The starting design was a nanobody seated against a largely helical patch of its target, a DsrE/DsrF-like family protein. All structures and binding changes described here came from computational prediction, and none was observed in an experiment.

Target sequence: MVDNYRTDELVVVWTSADREVALKMVFMYTLNSRLKGWWDNVTLIIWGPSAKLLPEDAELREQISKMKDAGVKLIACKACADMYGVSSDLEKLGVEVIYVGTMFTNYLKENYKVITI

Starting nanobody: EVQLVESGGGVVQPGGSLRLSCAASGFTISRYAMYWYRQAAGIERELIASINSRGRTDYVDSVKGRFTISRDNSENTMYLQMNSLRAEDTGLYYCAKFVRDDGDESDSTLNARIVWGQGTLVTVSS

This is the structural model for those sequences.
Amino acid sequence: MVDNYRTDELVVVWTSADREVALKMVFMYTLNSRLKGWWDNVTLIIWGPSAKLLPEDAELREQISKMKDAGVKLIACKACADMYGVSSDLEKLGVEVIYVGTMFTNYLKENYKVITI
Amino acid sequence: EVQLVESGGGVVQPGGSLRLSCAASGFTISRYAMYWYRQAAGIERELIASINSRGRTDYVDSVKGRFTISRDNSENTMYLQMNSLRAEDTGLYYCAKFVRDDGDESDSTLNARIVWGQGTLVTVSS
Repeated sequence: MVDNYRTDELVVVWTSADREVALKMVFMYTLNSRLKGWWDNVTLIIWGPSAKLLPEDAELREQISKMKDAGVKLIACKACADMYGVSSDLEKLGVEVIYVGTMFTNYLKENYKVITI
Repeated sequence: EVQLVESGGGVVQPGGSLRLSCAASGFTISRYAMYWYRQAAGIERELIASINSRGRTDYVDSVKGRFTISRDNSENTMYLQMNSLRAEDTGLYYCAKFVRDDGDESDSTLNARIVWGQGTLVTVSS
């Protein structure tokens, strides 16, 4: 049997455009997952309306910078980012802007721990 | 209060080795994620290695296989063993920890900030 997933890896998909959801749940759990060692590898995928919200809000940008500094892998959906016209803004924040459909499908099929907010 | 003091930097030829130390006080290093960063001239400070509370390590590609992060809990000290050094490794090296103004036991990350040591200079030149 081949082990195709990591029980110590977390994927957080952040979609909500509610800044309080970002600050009080998504970012709080994601950053602590690295800082407190709950997960060895943490990926944050910025997908949908969250991609528009992030570059508009200085406090959210500051928290994203902390996550980058803590080694959280930051990815955004290129299709959404292009539709909102924010791809360059997200890249300046250190977010990798790529097509995420195949990658996300692989996470789900490989039984990674994935949460969506 | 959290304090970090880096040491062990120096001048070394390409292909050489150095071991950096990060002496920590004000907390127990084995309970927290710890980080090494470097800053070359004209470049922003970059994360190069980390070790979490369970001892798992992570490295950026440019140093993977050449650098090894470790710690000695009895000395409350973290190390970075740097082998096969290259000219592009020249820079100021920092160890770092995230702290919270309302205490490390807090779940709030809104007050989290990074604490740096003063840095130790590594120069790789012939």

Residues are numbered sequentially along each chain, not by an antibody scheme. The binder's CDR2 gathered Asn52, Arg54 and Arg56 around target Asp40, while its Tyr35 (CDR1) and Tyr37 (framework) rested on target Ala70 and Asp69. The long CDR3 spanned two target helices, one bearing Met28, Leu31, Asn32, Leu35 and Lys36, the other Gln63, Lys66, Asp69 and Ala70. This design served as the first running best.

Phe98Arg replaced a CDR3 ring that lay against target Leu35, Asp69 and Ala70. If the binder took on this substitution, its engagement was predicted to be impaired. No reliable pose emerged, so the arginine's contacts were unknown. Any attraction to target Asp69 probably failed to repay the cost of putting a charge against leucine and alanine. The binder kept Phe98.

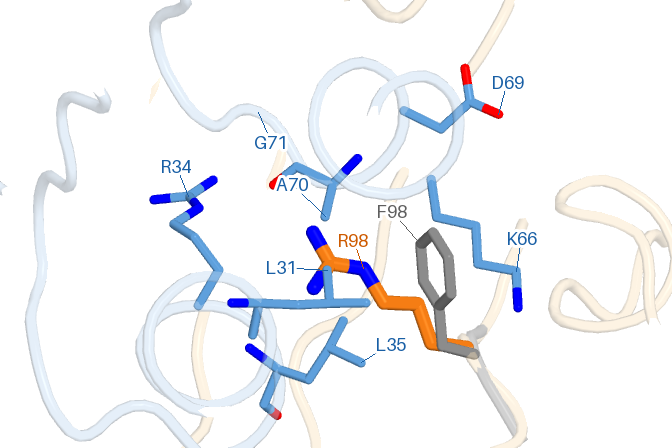
Phe98Arg laid onto the starting pose near target Leu35, Asp69 and Ala70, with the old side chain gray, the new one orange and target residues blue. Dashes in these pictures mark polar contacts in a single prediction; the discussion ignores those that don't recur across predictions.

Ser53Pro altered a CDR2 residue that only grazed target Lys36 and Gly37. The substitution seemed not to matter for predicted binding. Proline settled against target Gly37, but that small contact apparently brought no net benefit in this setting, and the starting design remained the running best.

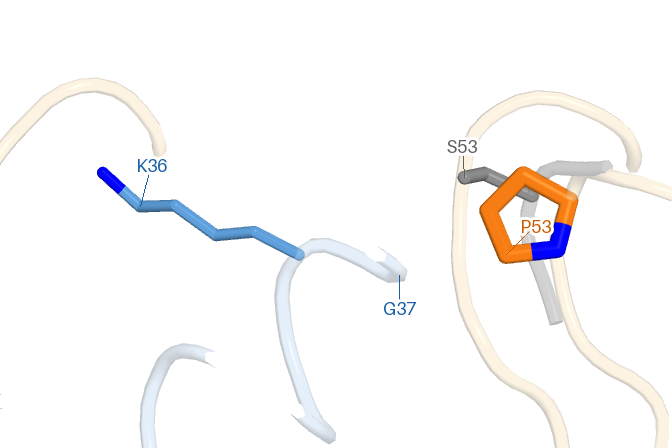
Ser53Pro beside target Lys36 and Gly37.

Ser106Gln/Thr109Tyr enlarged two CDR3 residues. The serine's backbone had hydrogen-bonded to target Lys36, and the threonine had rested on target Met28 and Leu31. The pair amounted to a downgrade in predicted binding and was dropped. The design could not be placed with confidence. Tyrosine may have been too bulky beside the helix, although neither substitution was tested alone.

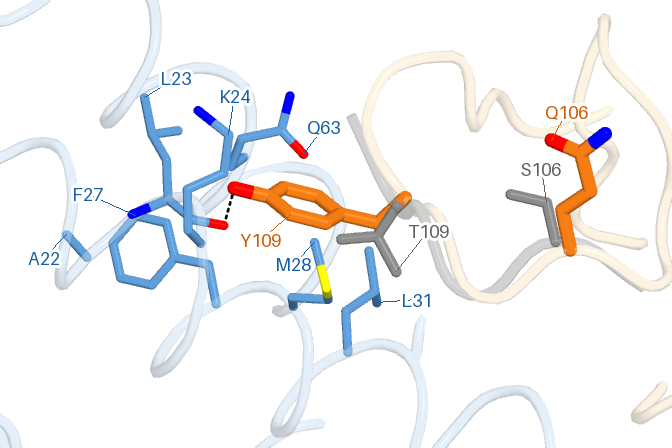
Ser106Gln/Thr109Tyr with target Phe27, Met28 and Leu31 among the residues drawn.

Ser108Asn changed a CDR3 residue at the fringe of the interface, in faint contact with target Met28. The computed outcome was an improvement, and this design became the running best. The asparagine held no consistent contact with the target, so the contacts did not explain the gain.

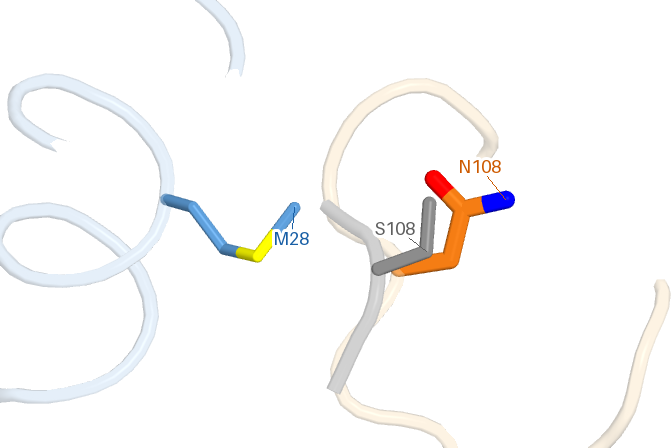
Ser108Asn near target Met28.

Ala33Val/Leu110Tyr involved CDR1 and CDR3. The alanine had brushed target Arg34 and Leu35, while the leucine had leaned on target Gln63 and bonded through its backbone to target Lys66. Basically, the pair pushed predicted binding nowhere, and it was not kept. Valine stayed peripheral. Tyrosine retained the backbone bond, reached target Leu23 and hydrogen-bonded to target Glu59. Further hydrogen bonds appeared elsewhere, but binder Arg54 lost a salt bridge to target Asp8, so gains and losses may have cancelled.

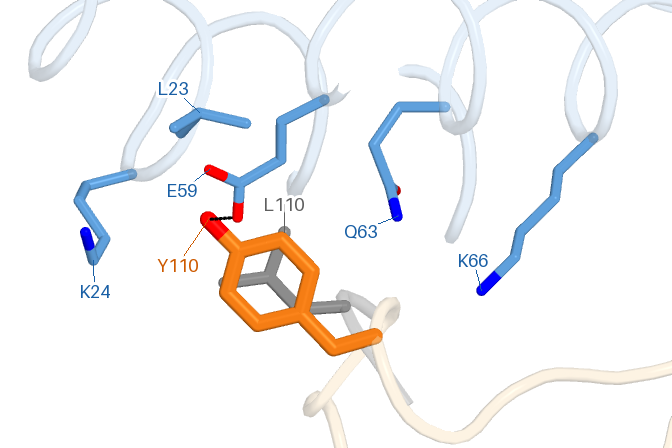
Leu110Tyr among target Leu23, Lys24, Glu59, Gln63 and Lys66.

A charge was reversed in CDR3 with Arg100Glu. The arginine had hydrogen-bonded to target Asn32 while sitting close to the likewise positive target Lys36. The result for modelled binding was a decline, and the running best stood. Glutamate did form a salt bridge with that lysine, but the asparagine bond disappeared, as did the links from binder Glu105 to target Lys36 and from binder Arg54 to target Asp8. Exposed salt bridges often earn little because water competes for both partners, and this one probably could not cover the losses.

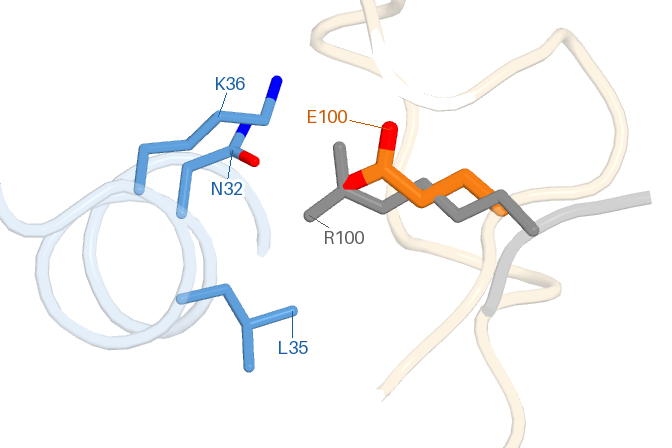
Arg100Glu beside target Asn32, Leu35 and Lys36.

Phe98Ile exchanged the CDR3 ring on target Leu35, Asp69 and Ala70 for a smaller, branched side chain. With isoleucine there, engagement was expected to be severely impaired, and the design was set aside. It yielded no trustworthy pose. Taken with the arginine result, this suggested that the site needed the reach and flat face of the ring, beyond mere hydrophobicity.

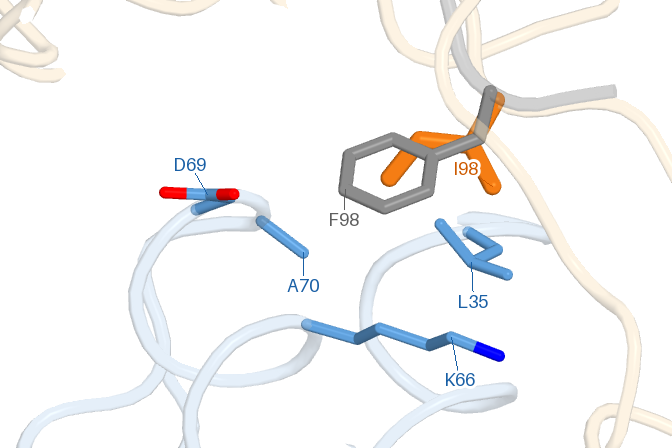
Phe98Ile with target Leu35, Lys66, Asp69 and Ala70.

Glu105Asp shortened an acidic CDR3 residue whose backbone hydrogen-bonded to target Lys36. It appeared to make little difference to computed binding, leaving the running best unchanged. Aspartate preserved both the charge and the bond, which plausibly did not depend on side-chain length.

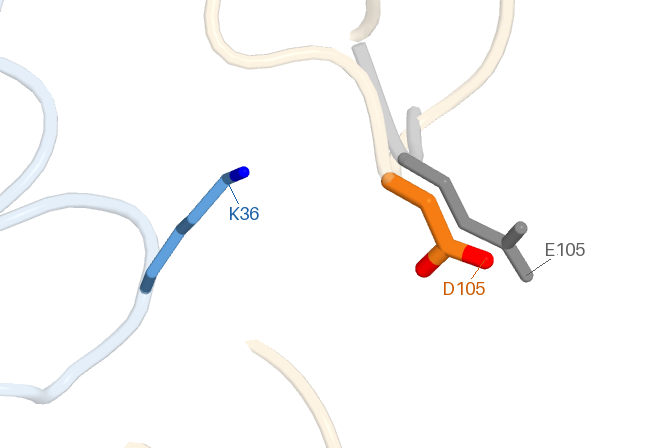
Glu105Asp next to target Lys36.

Arg100Leu/Glu105Asp combined that shortening with removal of the arginine that bonded to target Asn32 and sat near target Lys36. This counted as an upgrade to predicted binding, and both substitutions entered the running best. The new residues touched the target only lightly, but binder Ala33 now lay against target Leu35, and binder Tyr35 and Ser53 bonded to the backbones of target Ala70 and Lys36, respectively. Since Glu105Asp alone had been neutral, leucine was the likelier cause. An uncharged residue may have relieved repulsion while suiting the neighborhood of target Leu35 better than either arginine or glutamate.

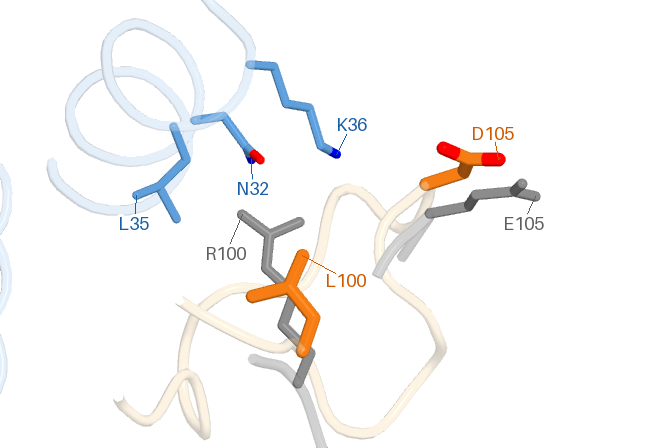
Arg100Leu/Glu105Asp near target Asn32, Leu35 and Lys36.

Ala112Asp put a carboxylate on a small CDR3 residue whose backbone bonded to target Lys66. The predicted outcome for engagement was a large loss, so alanine stayed. No dependable pose was obtained. Despite the nearby lysine, a backbone held so close to the target probably left little room for a larger, charged group and its surrounding water.

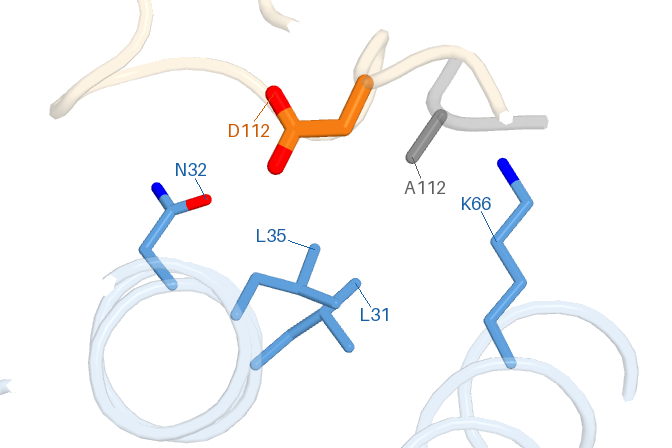
Ala112Asp with target Leu31, Asn32, Leu35 and Lys66.

Ser53Pro was then made in the current running best, where the CDR2 serine hydrogen-bonded to the backbone of target Lys36. The substitution pushed predicted binding upward and was carried forward. Proline gave up that bond and nestled against target Gly37, while binder Asp107 lost its salt bridge to target Lys36. Proline restricts backbone motion and may have steadied the loop in a shape that fitted. Its earlier neutral result suggested that the benefit depended on the CDR3 substitutions adopted in between.

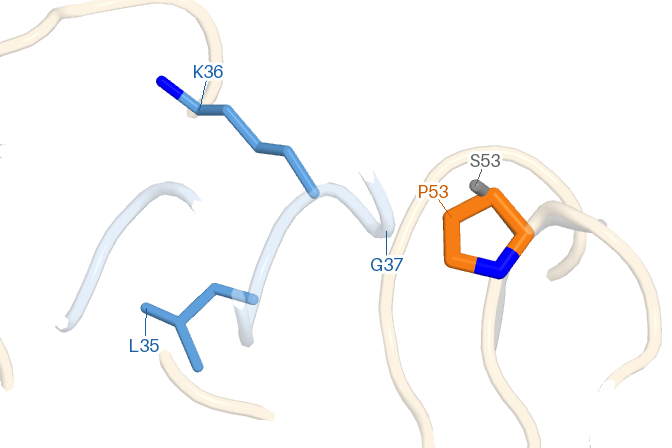
Ser53Pro beside target Leu35, Lys36 and Gly37.

A change was made in CDR1, Tyr35Ser, removing a side chain that both covered target Ala70 and hydrogen-bonded to its backbone. The result was an improvement in modelled binding and a new running best. Serine merely skimmed target Arg34. Elsewhere, binder Glu44 gained a salt bridge to target Lys68 and binder Phe98 reached target Lys66, although binder Pro53 slipped off target Lys36. Removing bulk may have let the two surfaces settle together more favorably.

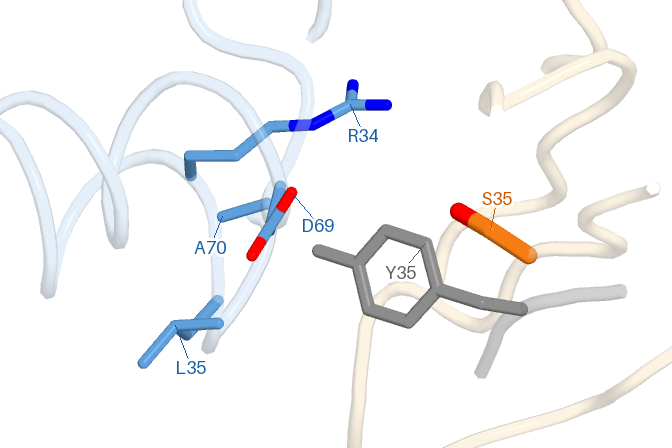
Tyr35Ser with target Arg34, Leu35, Asp69 and Ala70.

Asp101Pro/Thr109Val changed a CDR3 aspartate with no lasting target contact and the threonine resting on target Leu31. With both in place, engagement was predicted to be roughly preserved, and neither was adopted. Proline also stayed clear of the target, while valine spread across target Met28, Leu31 and Asn32. Valine resembles threonine in size and shape, which could explain the tolerance, though opposing effects within the pair remained possible.

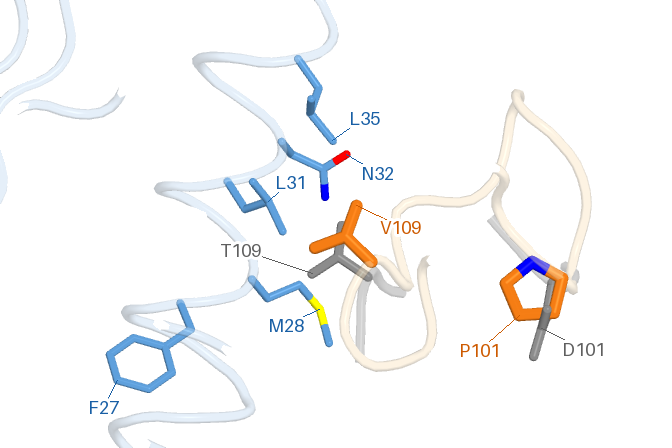
Asp101Pro/Thr109Val with target Met28, Leu31, Asn32 and their neighbors.

Asp58Lys/Thr109Val again replaced the threonine on target Leu31, and reversed the charge of a CDR2 aspartate lying at the edge of target Arg34, Asp40 and Asn41. The pair seemed to hurt predicted binding and was discarded. Valine made the same contacts as before. Lysine hydrogen-bonded to target Asn41 but brought positive charge near target Arg34. That repulsion was a reasonable suspect, given the valine's presence in a neutral pair, but Asp58Lys was never tested alone.

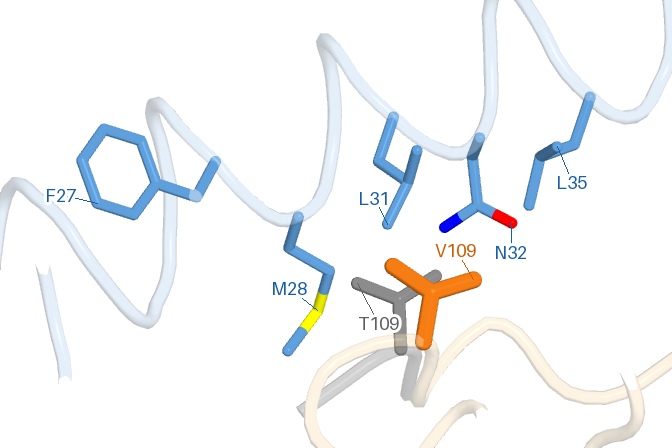
Thr109Val among target Phe27, Met28, Leu31, Asn32 and Leu35.

Pro53Gly removed the CDR2 ring that sat on target Gly37. It was a steep downgrade in computed binding, and proline was retained. Glycine made no stable target contact, and binder Leu110 came away from target Met28, although two salt bridges returned elsewhere. Glycine offers no side chain and more backbone freedom than serine or proline, so the loop probably lost both packing and order.

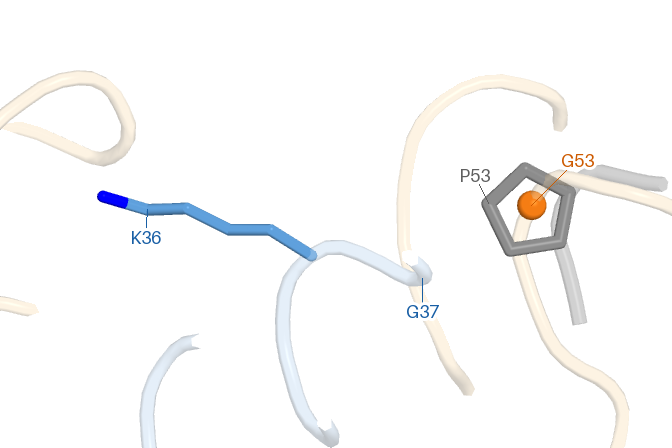
Pro53Gly near target Lys36 and Gly37.

Ala112Tyr placed an aromatic ring on the CDR3 residue bonded through its backbone to target Lys66. The modelled outcome was a heavy loss of engagement, and the running best stood. The design had no convincing pose. With aspartate and tyrosine both faring badly despite their different chemistry, lack of space was the simplest inference.

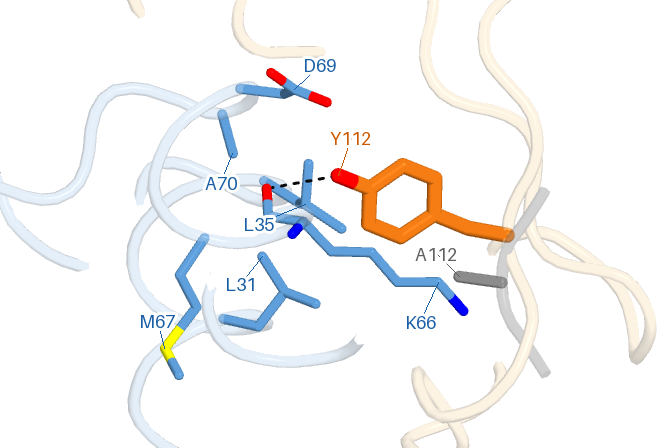
Ala112Tyr with target Leu31, Leu35, Lys66, Met67, Asp69 and Ala70.

Pro53Asp swapped the CDR2 proline on target Gly37 for an acidic residue. This drove predicted binding sharply downward, and the substitution was not kept. Aspartate scarcely reached target Lys36. Binder Asp107 regained its salt bridge to that lysine, but binder Ala33 lost a backbone bond to target Leu35, and binder Leu110 lost contact with target Met28. As with glycine, giving up proline's shape and rigidity seemed to disturb the fit well beyond the position itself.

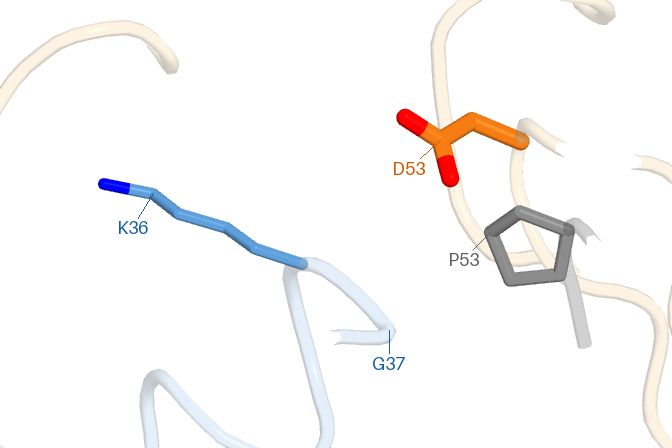
Pro53Asp beside target Lys36 and Gly37.

The best design overall carried Tyr35Ser/Ser53Pro/Arg100Leu/Glu105Asp/Ser108Asn. It had a confidently modelled interface and was predicted to bind far better than the starting nanobody.

Final nanobody: EVQLVESGGGVVQPGGSLRLSCAASGFTISRYAMSWYRQAAGIERELIASINPRGRTDYVDSVKGRFTISRDNSENTMYLQMNSLRAEDTGLYYCAKFVLDDGDDSDNTLNARIVWGQGTLVTVSS

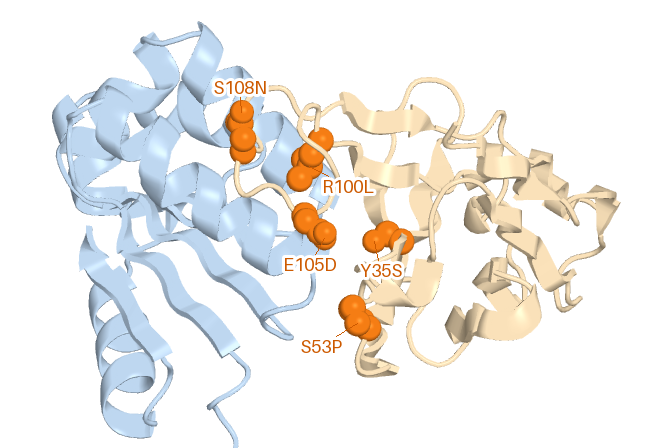
The whole final complex, with the target pale blue, the binder pale orange and the side chains that differ from the start as orange spheres.

Against this target, the predictions favored a CDR3 with Phe98 lying across target Leu35, Lys66, Asp69 and Ala70, and a small Ala112 whose backbone could reach target Lys66. A compact residue at binder position 109 covered target Leu31, while binder Leu110 supplied a hydrophobic side chain for target Leu23, Lys24 and Met28. Much of this loop's polar contact ran through its backbone, from binder Asp104 and Ser106 to target Lys36 and from binder Asp107 to target Asn32. In CDR2, Ser50 bonded to target Arg34, and Asn52, Arg54 and Arg56 surrounded target Asp40, though these binder positions were never varied.

Around that core, the predictions favored a small serine at binder position 35, an uncharged leucine at 100 (tested alongside Asp105), asparagine at 108 and, with those CDR3 substitutions present, proline at 53. They disfavored trading the ring at binder position 98 for arginine or isoleucine, enlarging 112, placing glycine or aspartate at 53, and placing glutamate at 100. Paired substitutions gave less certain warnings against lysine at binder position 58 and added bulk at 106 and 109. Overall, they favored side chains sized to let the loops sit closely over those that merely offered an opposite charge to a nearby target residue.